An asparagine near the end of a helix sat at the center of this site, flanked by an arginine and a leucine. It belonged to an AraC family transcriptional regulator from a Synechococcus strain, and the binder designed against it was a nanobody (VHH). Every structure and every effect on binding described here was computed, not measured.

Target sequence, possibly a single domain of the protein: MDDLGRTIFSSRSSISQSCREQVGIGPMALLKQIRLQQVHHALRHREKRQLLACDTVQEVANHFGFHSRNHFARDYRNLFGEAPRQTLARSAA

Starting nanobody: QVQLVESGGGLVQVGGSLRLSCVVSGSILGFYLMGWYRQAPGKRREMVADIGQFGGANYAGSVKGRFTISRDNAKKTSYLQMNNVKPEDTGVYYCRLDADRDYWGQGTQVTVSS

Folding the sequences together gives this model.
Amino acid sequence: MDDLGRTIFSSRSSISQSCREQVGIGPMALLKQIRLQQVHHALRHREKRQLLACDTVQEVANHFGFHSRNHFARDYRNLFGEAPRQTLARSAA
Amino acid sequence: QVQLVESGGGLVQVGGSLRLSCVVSGSILGFYLMGWYRQAPGKRREMVADIGQFGGANYAGSVKGRFTISRDNAKKTSYLQMNNVKPEDTGVYYCRLDADRDYWGQGTQVTVSS
């Protein structure tokens, strides 16, 4: 398996084994990582937020399927080392 | 069972450099922040630096510009490069891992002497 982002989510058990072999994490964690990277990209880039019609951290997070604010904020900080609002603020400067 | 093991502590002269390492053993569920905290005698444990899984780093103001945190995700290791050390950097340095719960190492002593 050469690229896990597009095809690996069609069969949970088969995808789980392949993801662990290729990237060292399970497919649910990889999905969350990909979605968090999409949030990060959108918070960094105003043109992306305009395309999505999203202005706020909450709107961007909701767009990518994050509806629990507490879990999202912790995962985001653990992955990127900053809060989502800090990422957004850097794009405004 | 998750364990954090610090190494690299010791005696260092004022203005000198020291590199601390923290190795994580065991399996961690999800994403985790790796960090370094320190405690001088009679003081509260304070954050020194932390770093996200993709490399976003934060520093306490007292060490900014002198210390650098980094991590190697394949080796499950974080590093704290301490440059231009000062007497106030003396203390026990603890590795922290913020994940499904908090994990702490046993600490490694750093002593800055003139």

Numbering runs sequentially along each chain and follows no antibody scheme. In the starting model, Phe31 of CDR1 lay against the target's Lys32, Gln33, Leu36, Asp75 and Leu79 and made a backbone hydrogen bond to the central Asn78, while binder Leu33 rested on target Arg77 and Asn78. In CDR2, Asp50 formed a salt bridge with target Arg77, and Gln53, Phe54 and Asn58 hydrogen bonded to the target backbone between Asn78 and Gly81. CDR3 reached target Arg74 through Asp98 and Ala99. Each variant was made from the best design so far, called the template.

Replacing both Phe31 with Leu and Leu33 with Thr in CDR1 made predicted binding far weaker than that of the starting design. The variant could not be placed on the target with confidence, so its contacts were unknown. Both side chains became smaller, which probably loosened the packing around target Leu36, Arg77 and Leu79, but their effects could not be separated.

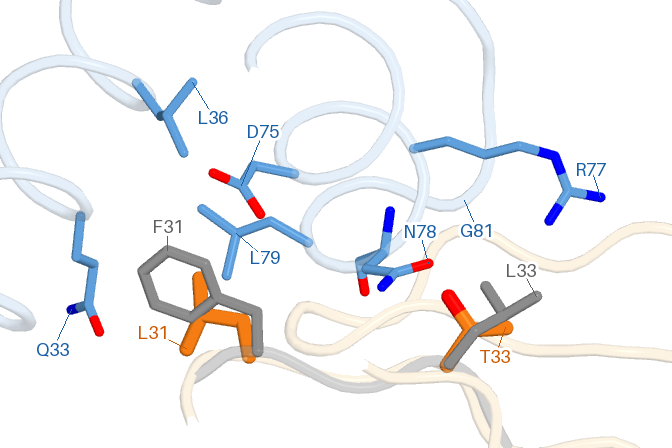
Phe31 to Leu and Leu33 to Thr overlaid on the template's pose, with old side chains in gray, new ones in orange and target residues, including Leu36, Arg77 and Leu79, in blue. Dashes in these pictures mark polar contacts in a single prediction; the discussion ignores those that don't recur across predictions.

Gln53 to Trp in CDR2 was computed to be highly favorable. The glutamine had touched target Leu79 and paired its backbone with those of Asn78 and Leu79. Tryptophan kept all of this and also reached target Ile25, suggesting that its broad ring covered more hydrophobic surface. Binder Phe31 traded its hydrogen bond to Asn78 for packing, and binder Asp98 also settled against that residue. This variant became the template.

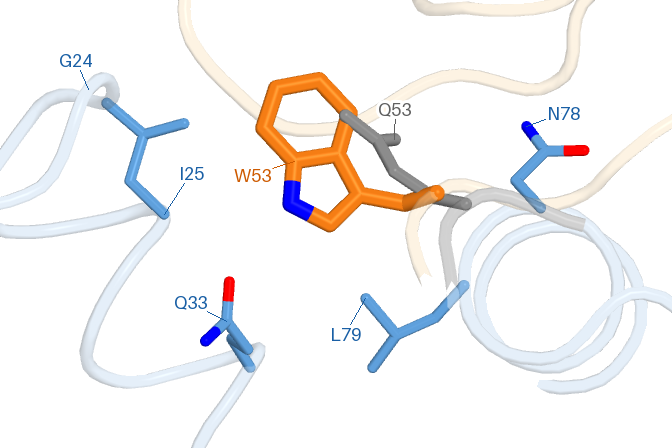
Gln53 to Trp, with target Ile25, Asn78 and Leu79.

With Asp50 to Glu in CDR2, predicted binding was much weaker. Either acid formed the salt bridge with target Arg77, but in the variant the binder's Phe31 lost its packing against target Lys32, Leu36 and Asp75. Accommodating the extra methylene may have shifted the nanobody, preserving the charge pair at the expense of the fit in CDR1.

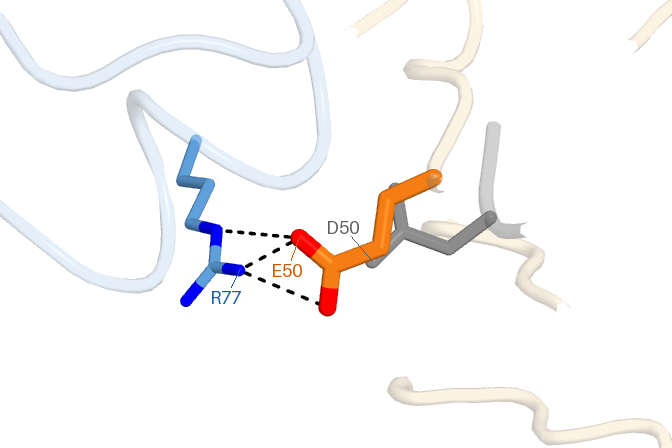
Asp50 to Glu beside target Arg77.

Gly52 to Glu, also in CDR2, was predicted to be very harmful. The glycine had only grazed the target stretch from Arg77 to Gly81, and no reliable complex emerged with glutamate. Because the neighboring binder residues bonded to that stretch backbone to backbone, there was probably little room for a side chain.

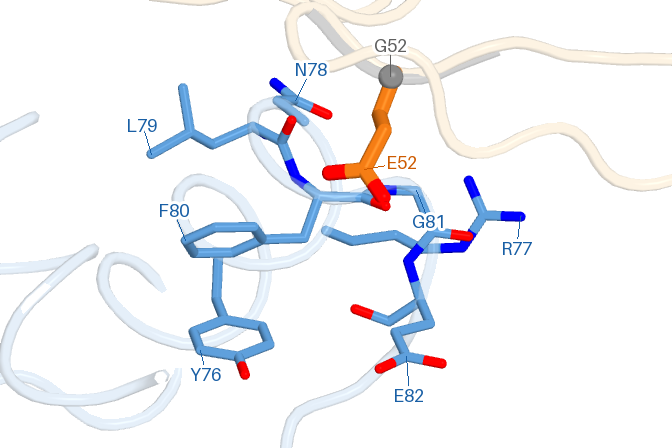
Gly52 to Glu overlaid on the template's pose, with target residues Tyr76 through Glu82.

The CDR1 replacement Leu33 to Arg was computed to be strongly unfavorable. Leucine had offered a nonpolar surface to target Arg77 and Asn78, whereas the variant had no dependable binding geometry. A longer, positively charged side chain beside Arg77 could have brought both crowding and repulsion.

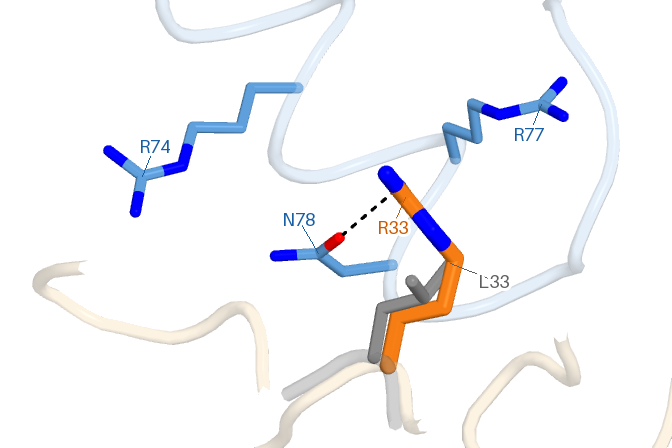
Leu33 to Arg, with target Arg74, Arg77 and Asn78.

Asp100 to Gln in CDR3 was predicted to be harmless, leaving binding about the same. The aspartate had been in marginal contact with target Arg74, and the glutamine made a backbone hydrogen bond to it. That bond brought no evident advantage, perhaps because a negative charge near the arginine was given up. The replacement was not carried forward.

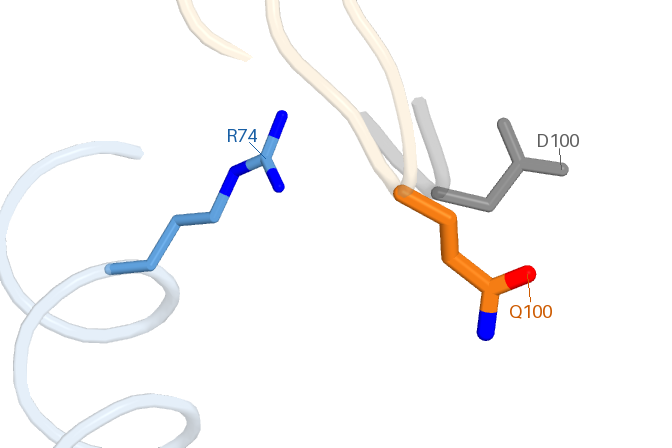
Asp100 to Gln near target Arg74.

When Phe31 to Ile was made in CDR1, predicted binding became far weaker. In the template, the ring spanned target Lys32, Gln33 and Leu36 on one helix and Asp75, Asn78 and Leu79 on another. With isoleucine, the nanobody's placement was uncertain. Hydrophobic character alone was apparently not enough, and a short, branched side chain probably could not cover the same surface as the flat ring.

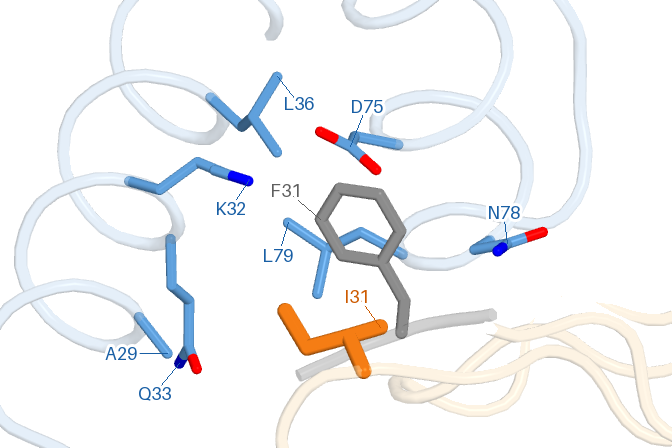
Phe31 to Ile among target Lys32, Gln33, Leu36, Asp75, Asn78 and Leu79.

Tyr32 to Leu in CDR1, combined with Asp98 to His in CDR3, was predicted to be severely harmful. The tyrosine had only brushed target Asn78, while the aspartate had leaned on it and made a backbone hydrogen bond to it. The variant gave no trustworthy contacts to compare. Losing an acid near target Arg74 was a plausible cause, although the tyrosine might also have supported its own loop.

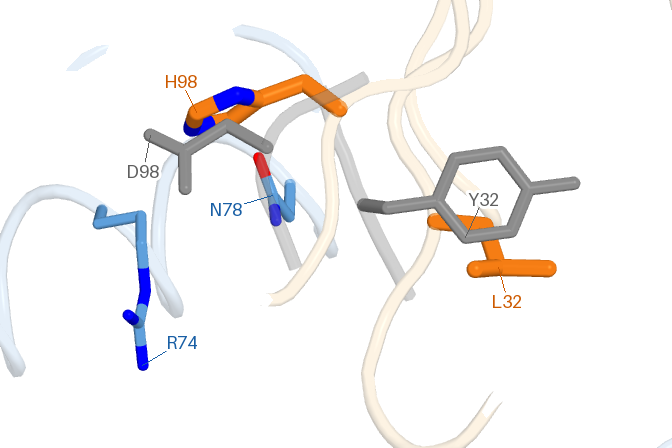
Tyr32 to Leu and Asp98 to His, with target Arg74 and Asn78.

A variant carrying Asn58 to Leu in CDR2 and Asp98 to Ser in CDR3 was computed to be very unfavorable. Its position on the target was unresolved. A leucine side chain could not reproduce the asparagine's hydrogen bond to the backbone of target Gly81, and serine removed a negative charge near target Arg74 and Asn78. Either loss, or both, might have been responsible.

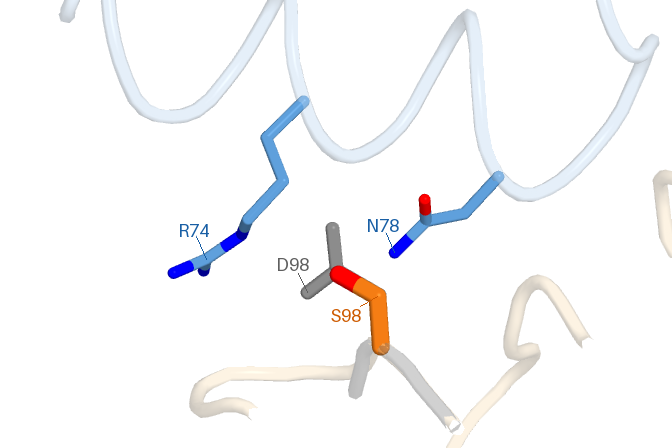
Asp98 to Ser overlaid on the template's pose, with target Arg74 and Asn78.

Gly52 to Leu in CDR2 left predicted binding much weaker. Where glycine had skimmed target Arg77 through Gly81, leucine yielded no convincing arrangement. A nonpolar side chain had now fared as poorly as a charged one, which pointed to a lack of space, or to a backbone shape that needed glycine.

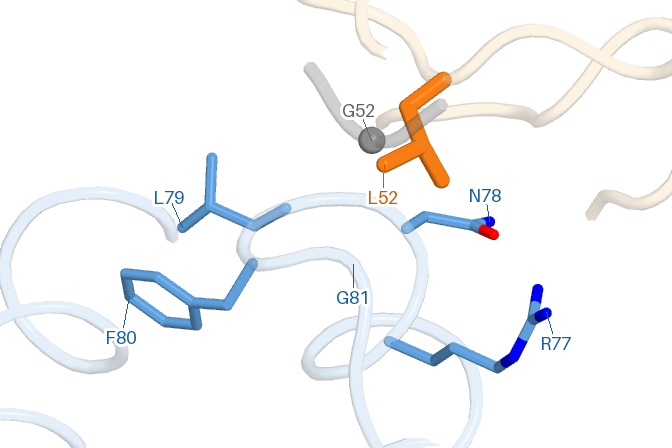
Gly52 to Leu, with target residues Arg77 through Gly81.

Gly30 to Arg in CDR1 was predicted to be helpful. Glycine had made only faint contact with target Ile25 and Ala29. Arginine reached across to form a salt bridge with target Asp75 and a hydrogen bond to Asn78, which apparently outweighed its closeness to the positive charge of target Lys32. Binder Leu29 also gained a backbone hydrogen bond with target Gly26, and binder Asp98 exchanged packing on Asn78 for a hydrogen bond. The template now carried Arg30 and Trp53.

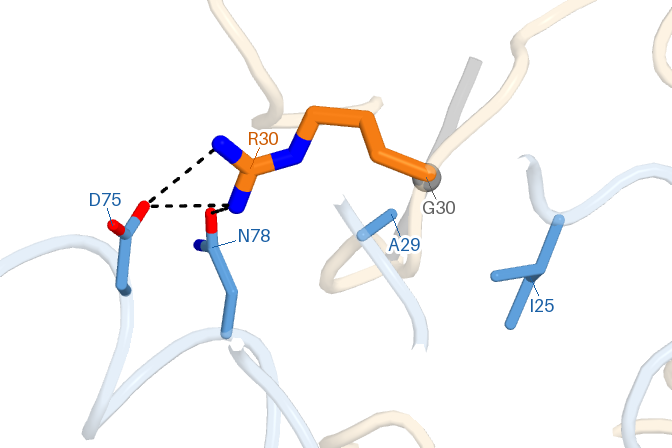
Gly30 to Arg, with target Ile25, Ala29, Asp75 and Asn78.

For Asp100 to Thr in CDR3, predicted binding was far weaker. Neither residue did more than graze target Arg74, yet binder Arg30 and Asp98 lost hydrogen bonds to target Asn78, and Trp53 came away from target Ile25. Glutamine had been tolerated here in the previous template, so the lost charge alone was an unlikely explanation. The branched threonine may have altered the loop, but the local contacts did not account for the result.

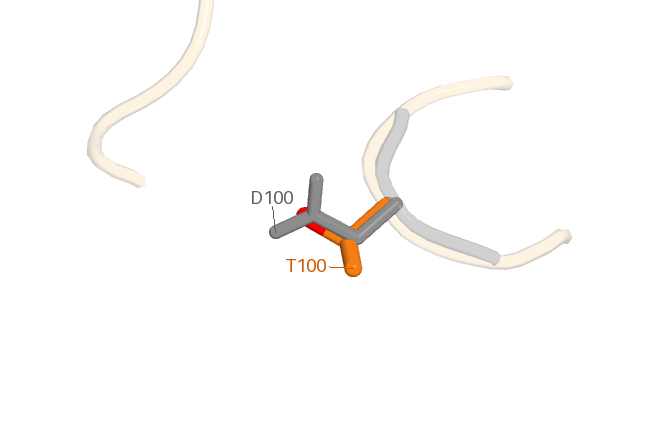
Asp100 to Thr, with the template overlaid on the variant's pose.

Asp50 to Trp in CDR2 was computed to be highly unfavorable. It removed the acid that paired with target Arg77 and put a bulky ring in its place, and the model did not settle on a bound position. Taken with the glutamate variant, this suggested that the position needed both a negative charge and a short side chain.

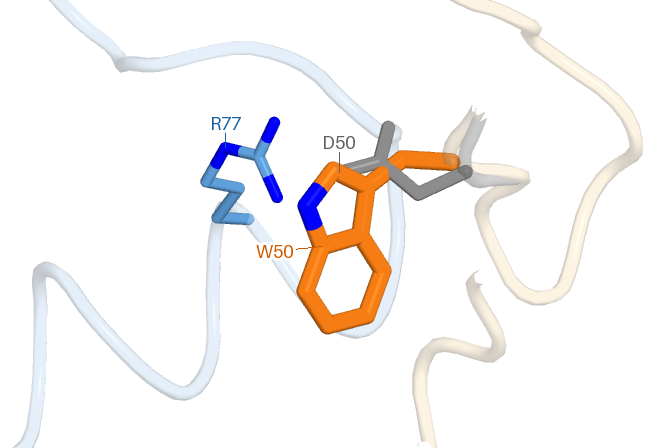
Asp50 to Trp overlaid on the template's pose, beside target Arg77.

Phe54 to Leu and Gly56 to Lys, made together in CDR2, gave stronger predicted binding. Leucine kept the backbone hydrogen bond with target Leu79 and the packing on Leu79 and Phe80, while giving up the ring's contacts with target Gln33 and Gln37. Glycine had scarcely met target Phe80 and Gly81, whereas lysine lay against Glu82. Their opposite charges may have helped, though no salt bridge was modelled and neither replacement was tested alone. Both entered the template.

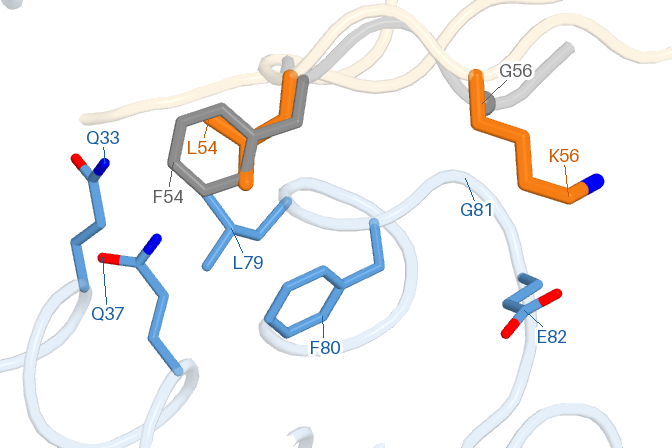
Phe54 to Leu and Gly56 to Lys, with target Gln33, Gln37, Leu79, Phe80 and Glu82.

Tyr32 to Met in CDR1 was predicted to be harmful. Both side chains were only at the fringe of target Asn78. However, binder Arg30 lost its hydrogen bond to that residue, even as binder Asp98 gained packing against it. The tyrosine may therefore have acted indirectly, by holding CDR1 in shape.

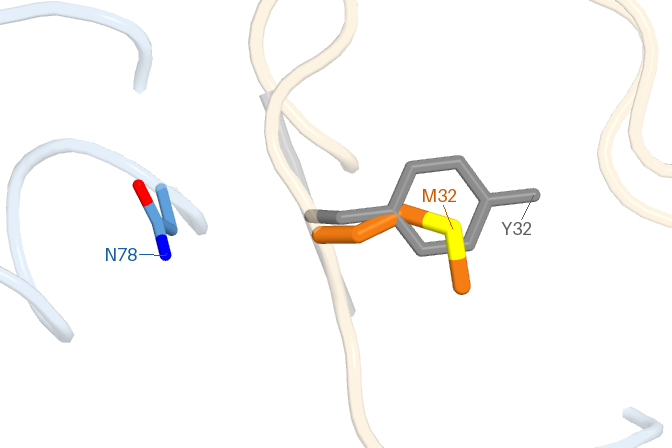
Tyr32 to Met near target Asn78.

For the pairing of Trp53 to Phe in CDR2 with Asp98 to Gly in CDR3, predicted binding was weaker. Phenylalanine retained the tryptophan's backbone bonds and its packing on target Ile25 and Leu79. Glycine kept the backbone bond to target Asn78 but lost the salt bridge to Arg74. Binder Asp102 lost its own bridge to Arg74, and binder Arg30 came near that like charge and let go of Asn78. New backbone bonds from binder Ala99 and Asp100 evidently did not compensate. These changes implicated the missing acid, although the smaller ring could also have contributed.

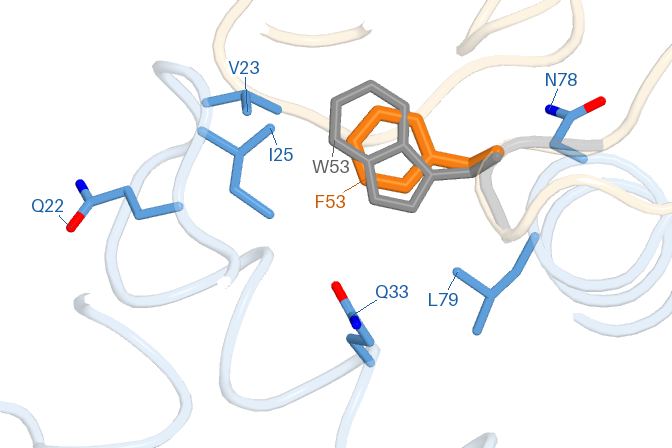
Trp53 to Phe, with target Ile25, Asn78 and Leu79.

Arg30 to Asn in CDR1, together with Arg101 to Trp in CDR3, was computed to be unfavorable. The shorter, neutral asparagine made neither the salt bridge with target Asp75 nor the hydrogen bond to Asn78. Binder position 101 stayed almost out of contact with target Arg74, but the neighboring Asp102 lost its salt bridge there. The lost charge pairs offered a likely explanation, without showing which replacement mattered more.

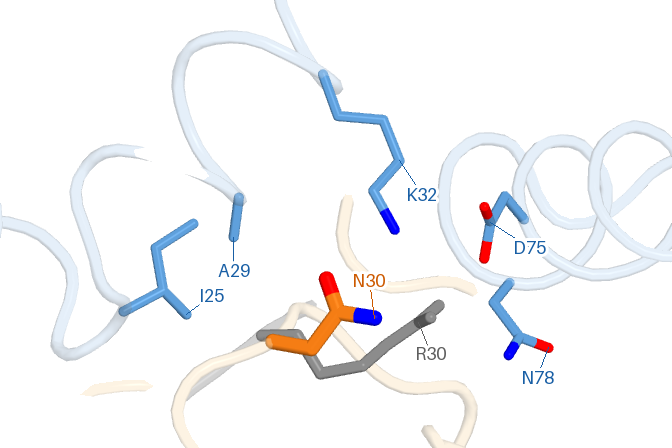
Arg30 to Asn, with target Lys32, Asp75 and Asn78.

The best design overall carried Gly30 to Arg, Gln53 to Trp, Phe54 to Leu and Gly56 to Lys. Its predicted binding was far stronger than that of the starting nanobody, and its interface was modelled with confidence.

Final nanobody: QVQLVESGGGLVQVGGSLRLSCVVSGSILRFYLMGWYRQAPGKRREMVADIGWLGKANYAGSVKGRFTISRDNAKKTSYLQMNNVKPEDTGVYYCRLDADRDYWGQGTQVTVSS

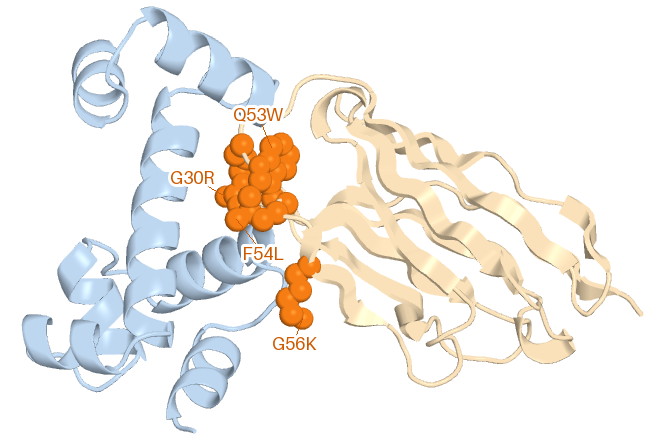
The whole final complex, with the target in pale blue, the binder in pale orange and the side chains that differ from the start as orange spheres.

The predictions favored a binder that surrounded target Asn78 and Leu79 with close packing and met the nearby charges with opposite ones. The packing came from phenylalanine at binder position 31, leucine at 33 and a large aromatic at 53 that reached target Ile25. Leucine at 54 served well in combination with lysine at 56, next to target Glu82. The favored charge pairs were binder Arg30 with target Asp75, a short aspartate at 50 with target Arg77, and aspartates at 98 and 102 with target Arg74. Glycine at 52 appeared to let CDR2 lie close enough to hydrogen bond to the target backbone through positions 53, 54 and 58.

The same predictions argued against bulk at binder position 52, a smaller aliphatic residue at 31, arginine at 33 and a longer side chain at 50, even an acidic one. Every variant lacking Asp98 fared worse, though each also carried another replacement. Light contact did not make a position free to change, since methionine at 32 and threonine at 100 were both predicted to weaken binding, with contacts lost elsewhere in the interface.